The target was a ModE family transcriptional regulator from the TACK group, possibly a single domain of it.

Target sequence: MSKSRVSPEALRIAFKIWLEFEGRPVLGEGGYRLLEKIDELGSIMDASKSLGISYRKAMAYLRKMEERLGGAVVETRRGGPGGGGQAHLTPLARMLMKRYSSALRTIEKALASVEAS

Starting nanobody, numbered sequentially like the target: QVQLQESGGGLVQAGGSLRLSCAASGNSSDFSYAGWYRQAPGKERELVASIYLGGVTAYADSVKGRFTISRDNAKNTVYLQMNSLKPEDTAVYYCAARGVDFGDDLGPSPFGELYWGQGTQVTVSS

Computed backbone of the complex, before any changes:
Amino acid sequence: MSKSRVSPEALRIAFKIWLEFEGRPVLGEGGYRLLEKIDELGSIMDASKSLGISYRKAMAYLRKMEERLGGAVVETRRGGPGGGGQAHLTPLARMLMKRYSSALRTIEKALASVEAS
Amino acid sequence: QVQLQESGGGLVQAGGSLRLSCAASGNSSDFSYAGWYRQAPGKERELVASIYLGGVTAYADSVKGRFTISRDNAKNTVYLQMNSLKPEDTAVYYCAARGVDFGDDLGPSPFGELYWGQGTQVTVSS
């Protein structure tokens, strides 16, 4: 191979992060956005629509988080006609989101510094 | 599948401004990453600006201080505000994005790819 089209300058670093508890994933970028949209919209149904995932997938995500964490991440109340109930993040969910976003922004700043040079 | 539509390109005098928009649609239209790239005639496509899921932004040296990337999470739209435009900014501008990863086991999926728009022409006359 006399010359490669792949140079260091042509490469972009991509990454994903997730939180683990007792060696199992509990929050990746999908779960993080789901919790964020639930907090914003007050509804799991509306959050799932906003994110382009099914309500079933959203509920499965939340259930698996709660099973692995041993605690609730979302509390729900019965809703009125025509929609899902009201949903609120628990203190556990807010702690997870804070931990995730802090780590995410730290890594993003590091990558932004590399891409800027 | 995400589909990206750019708008806002056109002809502008040097020193002027344009605002590019990139709207996402499709099954999963939320972004974990978005960027603006440009390609001038006879040159390679280059990264101009990036915005990450956490809101951090990065810029090529050639546009730093003049261009601003932002996103509207409610509309799944990414913007590039281009101020103090110069003739060397003339290029086709492409939006690129990666969808939020909803992996089956709450962790990352093994792969993710950028989706690209069709491009919008920006021409800066001297």
């Amino acid at each position: 191979m006399s010359k490669s089209r792949v140079s260091p300058e042509a490469l972009r670093i991509a990454f994903k992060i997730w939180l683990e508890f007792e060696g199992r994933p509990v929050l990746g970028e999908g779960g993080y956005r789901l919790l964020e949209k639930i907090d914003e919209l007050g509804s799991i149904m509306d959050a799932s629509k906003s994110l382009g995932i099914s309500y079933r997938k959203a509920m499965a995500y939340l259930r698996k988080m709660e099973e692995r964490l041993g605690g609730a991440v979302v509390e729900t109340r019965r809703g009125g006609p025509g929609g899902g109930g009201q949903a609120h993040l628990t203190p556990l969910a807010r702690m997870l989101m804070k931990r995730y976003s802090s780590a995410l922004r730290t890594i993003e700043k590091a990558l932004a510094s590399v891409e800027a040079s | 599948q995400v589909q990206l539509q750019e708008s806002g390109g056109g002809l502008v005098q040097a020193g002027g401004s344009l605002r590019l928009s990139c709207a996402a649609s499709g099954n999963s239209s939320d972004f974990s990453y978005a960027g603006w790239y440009r390609q001038a005639p006879g040159k390679e496509r280059e990264l101009v600006a990036s915005i990450y899921l956490g809101g951090v932004t990065a810029y090529a040296d050639s546009v730093k201080g003049r261009f601003t990337i932002s996103r509207d999470n409610a509309k799944n739209t990414v913007y590039l505000q281009m101020n103090s435009l110069k003739p060397e900014d003339t290029a086709v501008y492409y939006c690129a994005a990666r969808g939020v990863d909803f992996g089956d086991d709450l962790g990352p999926s093994p792969f993710g790819e950028l989706y690209w728009g069709q491009g919008t022409q920006v021409t800066v006359s001297s």

All structures and binding outcomes here were predicted by computer, and none was measured in the laboratory.

## Trial 1

The swap p.Val56His in CDR2 gave a large predicted loss against the starting design. Valine had packed against target Glu108 and Lys109, whereas the histidine variant could not be placed reliably. The bulkier, more polar ring may have fitted that helix surface poorly.

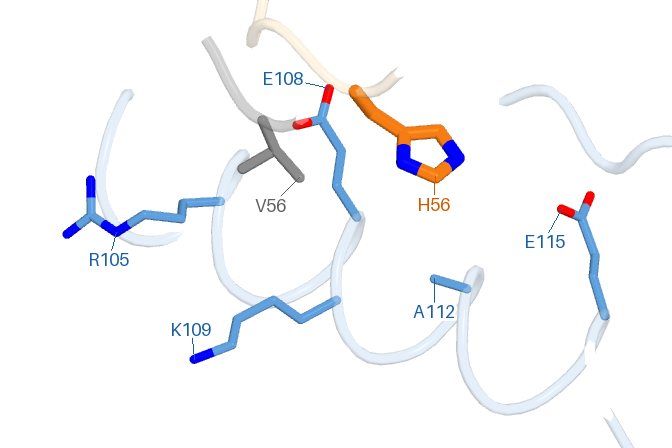
The p.Val56His swap near target Glu108 and Lys109, with the old side chain gray, the new one orange and target residues blue. Dashes in these pictures mark polar contacts in a single prediction; the text counts only contacts that most of the models share.

## Trial 2

With p.Asn27His in CDR1, the ranking was essentially unchanged, and the swap was not kept. Asparagine had only grazed target Leu51 and Gly52, and histidine grazed just Gly52, suggesting that this position contributed little.

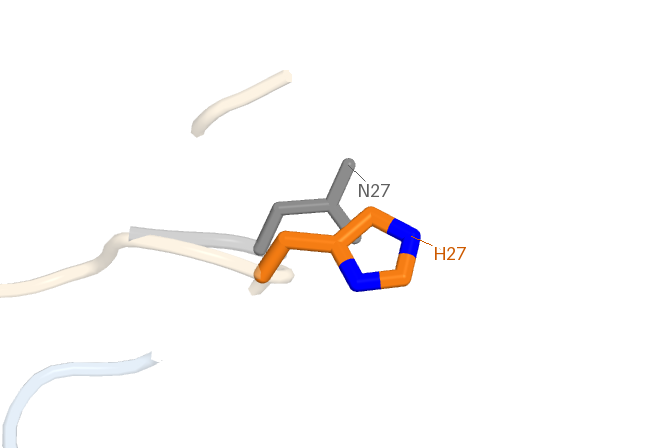
The p.Asn27His swap, with no target residue near enough to draw.

## Trial 3

Another CDR1 swap, p.Tyr33Trp, ranked about level with the starting design and was set aside. The larger ring turned a glancing contact with target Arg12 into packing, and binder Tyr52 gained contact with target Phe15, but neither brought a predicted benefit.

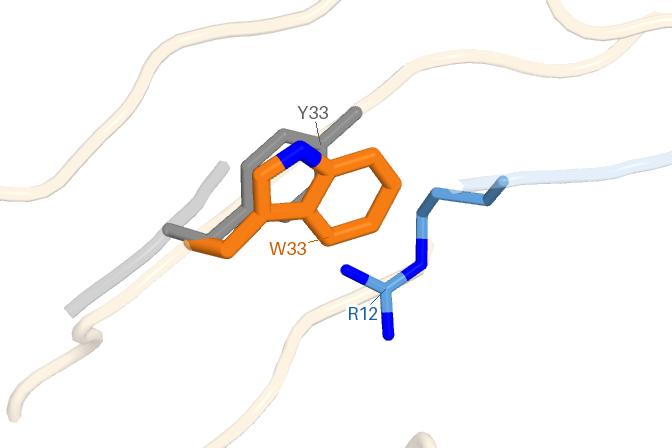
The p.Tyr33Trp swap beside target Arg12.

## Trial 4

The modelled interface deteriorated with p.Leu106Pro in CDR3. Leucine had rested against target Pro25, Val26, Tyr61, Lys64 and Met65, with a backbone hydrogen bond to target Gly28. The variant had no dependable binding position, perhaps because proline has less reach and lacks a backbone NH.

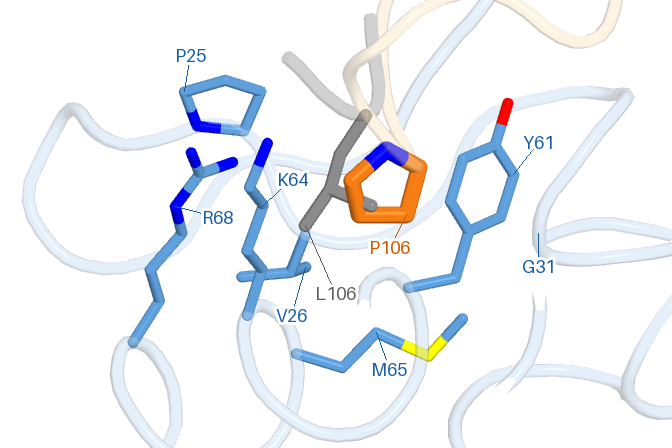
The p.Leu106Pro swap amid target Pro25, Val26, Tyr61 and Met65.

## Trial 5

The p.Leu53Lys variant in CDR2 was expected to be a much weaker binder. Leucine had packed on target Glu29, Arg33 and Leu104, its backbone hydrogen-bonded to target Glu108. Lysine left the complex uncertain, plausibly because it brought a positive charge close to Arg33 and the nonpolar Leu104.

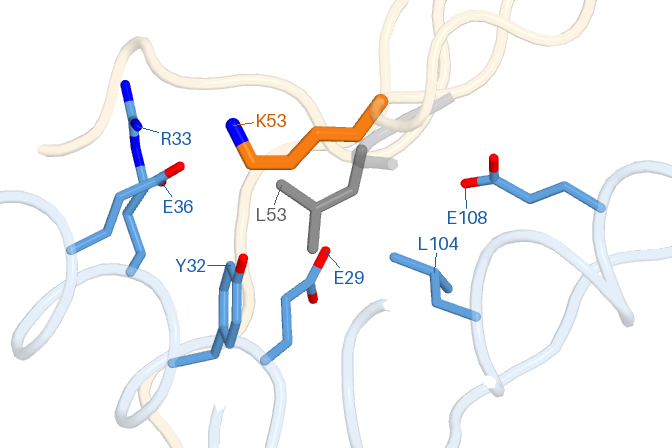
The p.Leu53Lys swap near target Glu29, Arg33 and Leu104.

## Trial 6

At the same position, p.Leu53Ile ranked far lower than the starting design. No convincing arrangement replaced leucine's contacts. Isoleucine is similarly hydrophobic but branches next to the backbone, so shape probably mattered here as well as polarity.

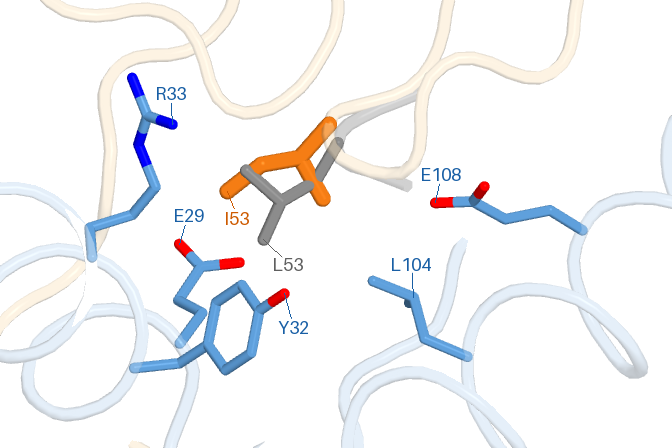
The p.Leu53Ile swap near target Tyr32, Arg33 and Leu104.

## Trial 7

A large predicted loss followed p.Ser32Lys in CDR1. Serine had made only faint contact with target Glu29, and the variant could not be positioned confidently. That contact did not explain the result, although the long, charged lysine may have lacked room.

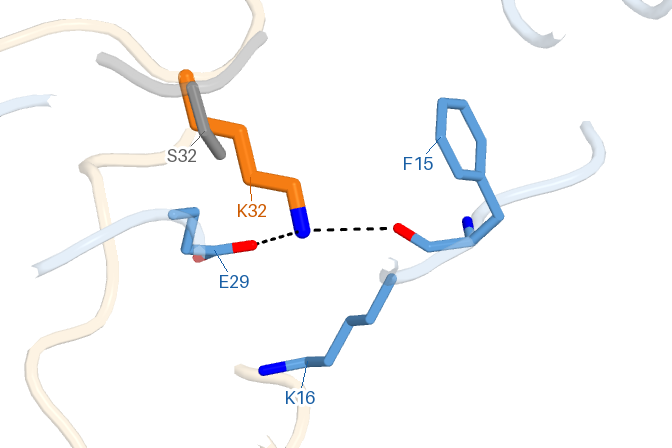
The p.Ser32Lys swap near target Phe15, Lys16 and Glu29.

## Trial 8

With p.Phe102Ser in CDR3, the modelled interface deteriorated sharply. Phenylalanine had packed against target Gly30, Leu51, Ile53 and Tyr61, its backbone bonding to target Lys57 and Tyr61. The variant found no reliable placement, presumably because a small, polar serine left this hydrophobic patch uncovered.

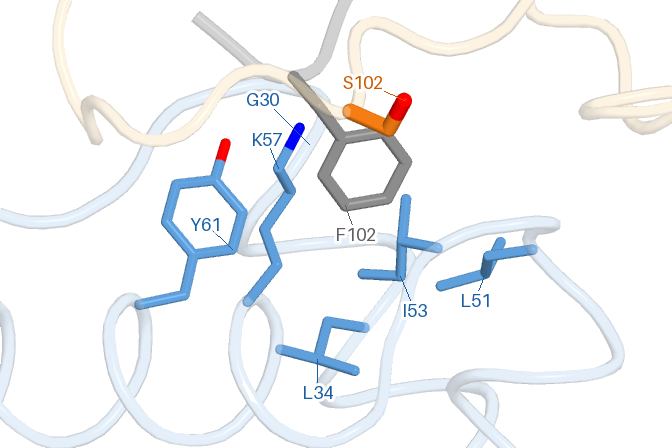
The p.Phe102Ser swap facing target Leu51, Ile53 and Tyr61.

## Trial 9

The CDR3 swap p.Arg98Pro ranked lower. Arginine had hydrogen-bonded to the backbone of target Phe15, despite lying near the like charge of target Arg12. Proline, which gave no trustworthy complex, could not supply that bond and may also have constrained the base of the loop.

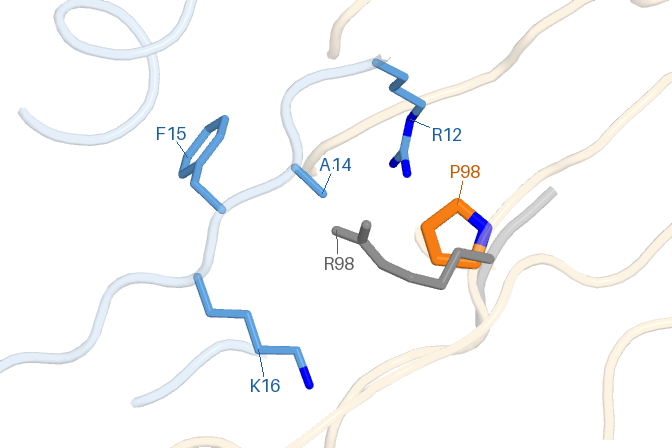
The p.Arg98Pro swap near target Arg12 and Phe15.

## Trial 10

Introducing p.Pro108Arg in CDR3 produced a large predicted loss. Proline had lain against target Lys16 and Trp18, and without it the binding position became uncertain. Arginine may have loosened the loop or been repelled by Lys16.

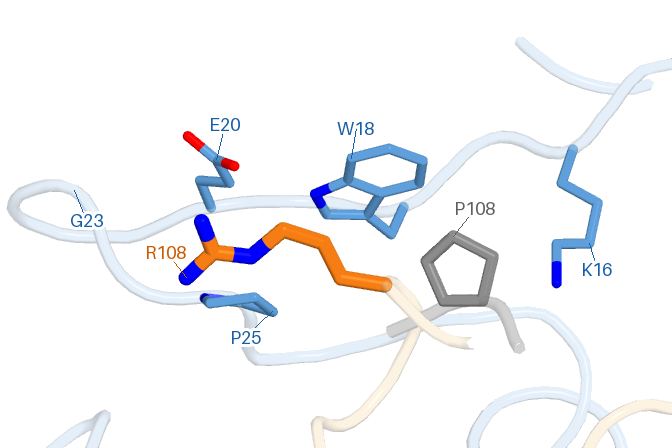
The p.Pro108Arg swap beside target Lys16 and Trp18.

## Trial 11

Together, p.Gly54Ser in CDR2 and p.Asp101Gly and p.Leu106Gly in CDR3 were expected to make a weaker binder. Binder Gly54 had made backbone bonds to target Arg105 and Glu108, and binder Asp101 a salt bridge with target Lys16. The two new glycines removed that acid and the packing of binder Leu106. No credible complex emerged, and the loss could not be assigned to one swap.

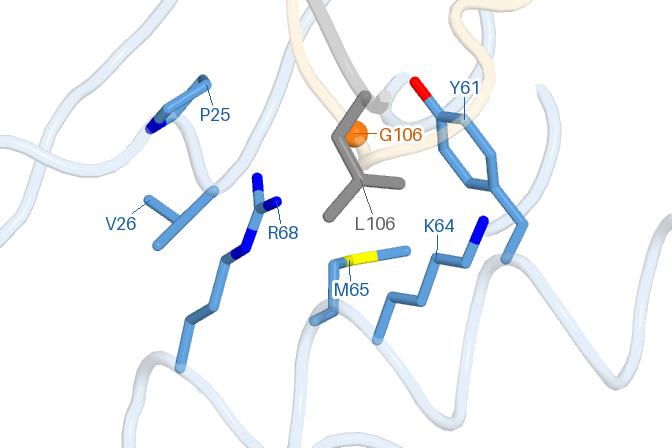
The p.Leu106Gly swap near target Val26, Tyr61 and Met65.

## Trial 12

The p.Val56Asp variant ranked far lower. As with histidine, valine's packing on target Glu108 and Lys109 gave way to an uncertain placement. Repulsion from Glu108 may have contributed, but both results suggested a preference for a compact, nonpolar side chain.

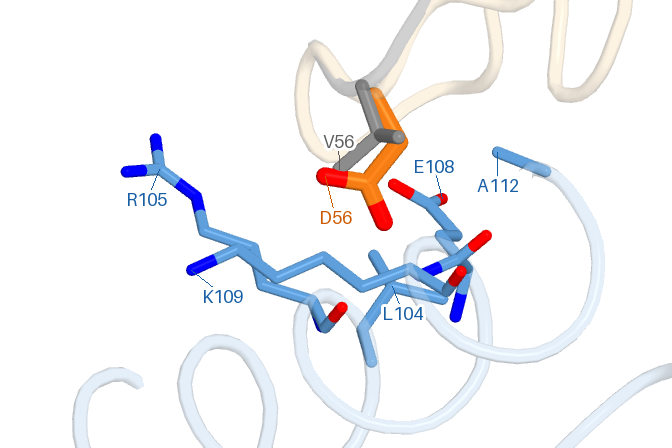
The p.Val56Asp variant laid onto the earlier design's pose, near target Glu108 and Lys109.

## Trial 13

With p.Phe102Leu, the nanobody was expected to be a much weaker binder. Leucine preserved hydrophobicity, yet no dependable complex formed. Taken with the serine result, this implied that the patch around target Leu51, Ile53 and Tyr61 needed the size or flat face of an aromatic ring.

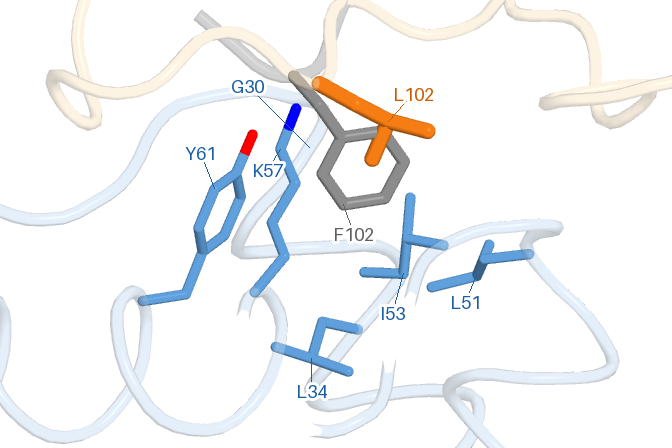
The p.Phe102Leu swap facing target Leu51, Ile53 and Tyr61.

## Trial 14

The CDR2 swap p.Gly54Leu gave a predicted gain, and the variant became the best design so far. Glycine had offered only backbone bonds to target Arg105 and Glu108. Leucine kept the Glu108 bond and packed against target Tyr32, Ser101, Leu104, Arg105 and Glu108, apparently filling a vacant, partly hydrophobic recess.

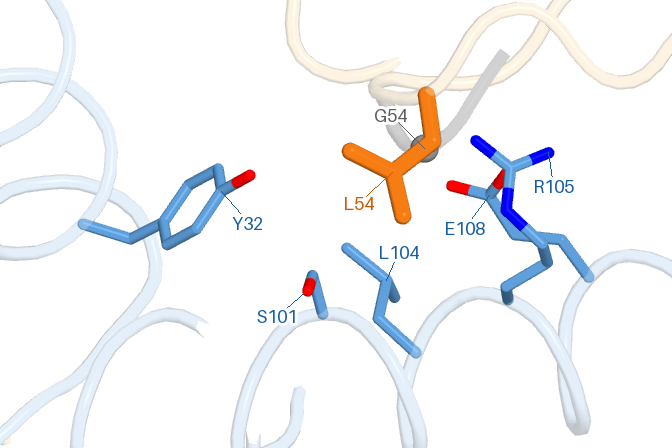
The p.Gly54Leu swap amid target Tyr32, Ser101, Leu104, Arg105 and Glu108.

## Trial 15

Combining p.Tyr33Trp in CDR1 with p.Ser50Asn and p.Leu53Met in CDR2 improved the modelled interface over trial 14, and all three were carried forward. The flexible methionine retained packing on target Arg33 and Leu104 and added target Glu29 and Tyr32. Tryptophan packed on target Arg12, as tyrosine by then did, while asparagine brushed target Glu115 where serine had lacked steady contact.

Elsewhere, binder Tyr52 gained target Ala112, and binder Glu44 lost a salt bridge with target Arg5. No swap could be credited individually, though tryptophan alone had been neutral in the starting design.

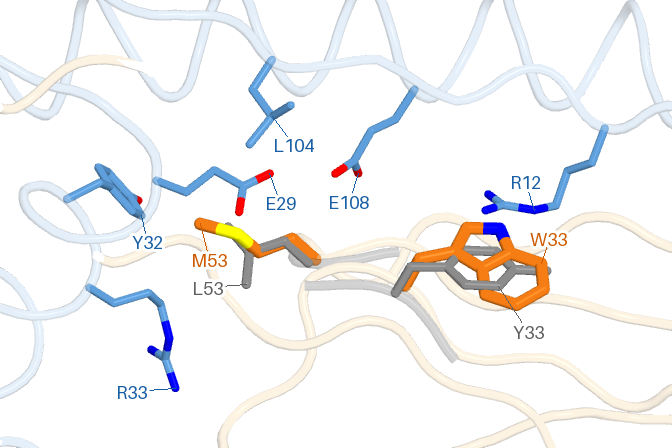
The p.Leu53Met and p.Tyr33Trp swaps, with target Arg12, Glu29, Tyr32, Arg33 and Leu104.

## Trial 16

A variant with p.Leu54Gly in CDR2 and p.Leu106Val and p.Phe111Asn in CDR3 ranked far lower than the best design so far. It removed the leucine packed near target Tyr32, shortened the one against target Tyr61 and Met65, and replaced a ring lying on target Ala14, Phe15 and Lys16. The complex became unreliable, probably through lost packing, but the three effects could not be separated.

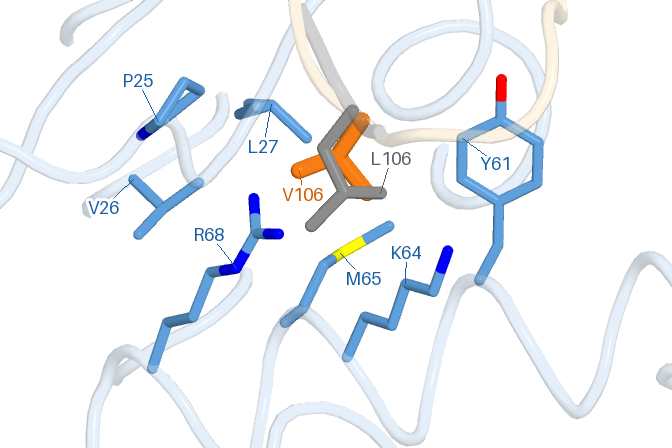
The p.Leu106Val swap near target Val26, Tyr61 and Met65.

## Trial 17

Adding p.Gly107Arg in CDR3 yielded a predicted gain over trial 15, and the swap was kept. Glycine had scarcely reached target Trp18 and Pro25, whereas arginine packed on both, likely because its long chain and flat charged tip suit ring surfaces.

Binder Arg98 gained packing on target Lys16, and binder Phe111 a backbone bond to it. Meanwhile, binder Asp101 lost its packing on Lys16 and its backbone bond to target Gly30, and binder Phe102 its backbone bond to target Lys57.

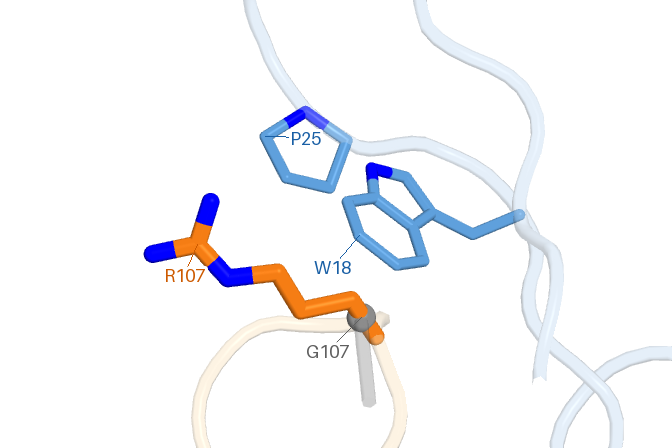
The p.Gly107Arg swap beside target Trp18 and Pro25.

## Trial 18

Applied to the best design so far, p.Leu106Pro ranked lower and was discarded. Proline packed on target Pro25, Val26, Leu27, Tyr61 and Lys64, but lacked leucine's contacts with target Met65 and Arg68 and its backbone bond to target Gly28. Binder Asp105 also lost its salt bridge with Lys64 and backbone bond to Arg68. New contacts from binder Asp101 to target Glu29 and binder Asp104 to Lys64 apparently did not compensate.

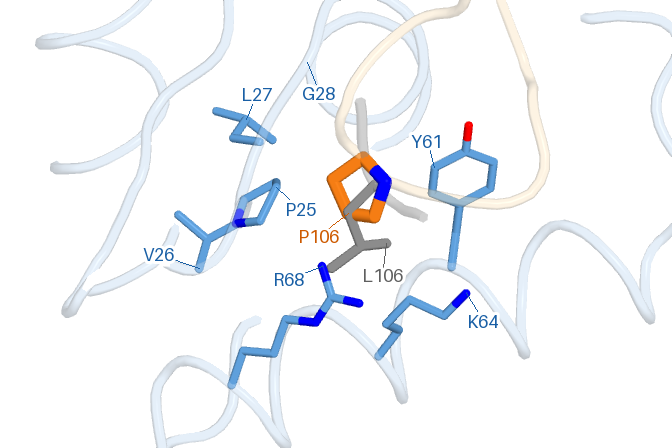
The p.Leu106Pro swap near target Pro25, Leu27, Gly28 and Tyr61.

## The resulting design

The best design overall came from trial 17 and carried p.Tyr33Trp, p.Ser50Asn, p.Leu53Met, p.Gly54Leu and p.Gly107Arg. It ranked far higher than the start, with a confidently predicted interface.

Final sequence: QVQLQESGGGLVQAGGSLRLSCAASGNSSDFSWAGWYRQAPGKERELVANIYMLGVTAYADSVKGRFTISRDNAKNTVYLQMNSLKPEDTAVYYCAARGVDFGDDLRPSPFGELYWGQGTQVTVSS

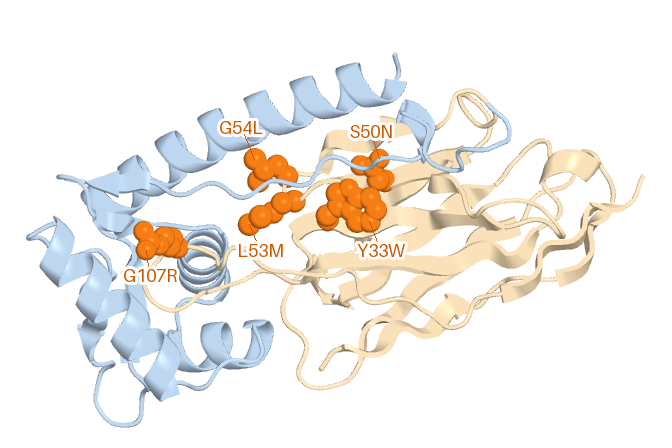
The final complex, with the target pale blue, the binder pale orange and side chains differing from the start as orange spheres.

## What the predictions favored

In CDR2, the predictions favored leucine or methionine at binder position 53 and leucine at 54, around target Tyr32 and Leu104, with a compact valine at 56 against target Glu108 and Lys109.

In CDR3, they favored an aromatic ring at 102 against target Leu51, Ile53 and Tyr61, and leucine at 106, reaching target Met65 and bonding through its backbone to target Gly28. Arginine at 107 and proline at 108 covered target Trp18, and arginine at 98 bonded to the backbone of target Phe15. Binder Asp30, Asp101 and Asp105 paired with target Arg33, Lys16 and Lys64/Arg68, respectively, although none was tested alone.

The swaps to avoid in the binder were lysine at 32 or 53, isoleucine at 53, histidine or aspartate at 56, proline at 98 or 106, smaller side chains at 102 and arginine at 108. Overall, the predictions favored preserving the existing hydrophobic anchors and adding packing where binder glycines had left room.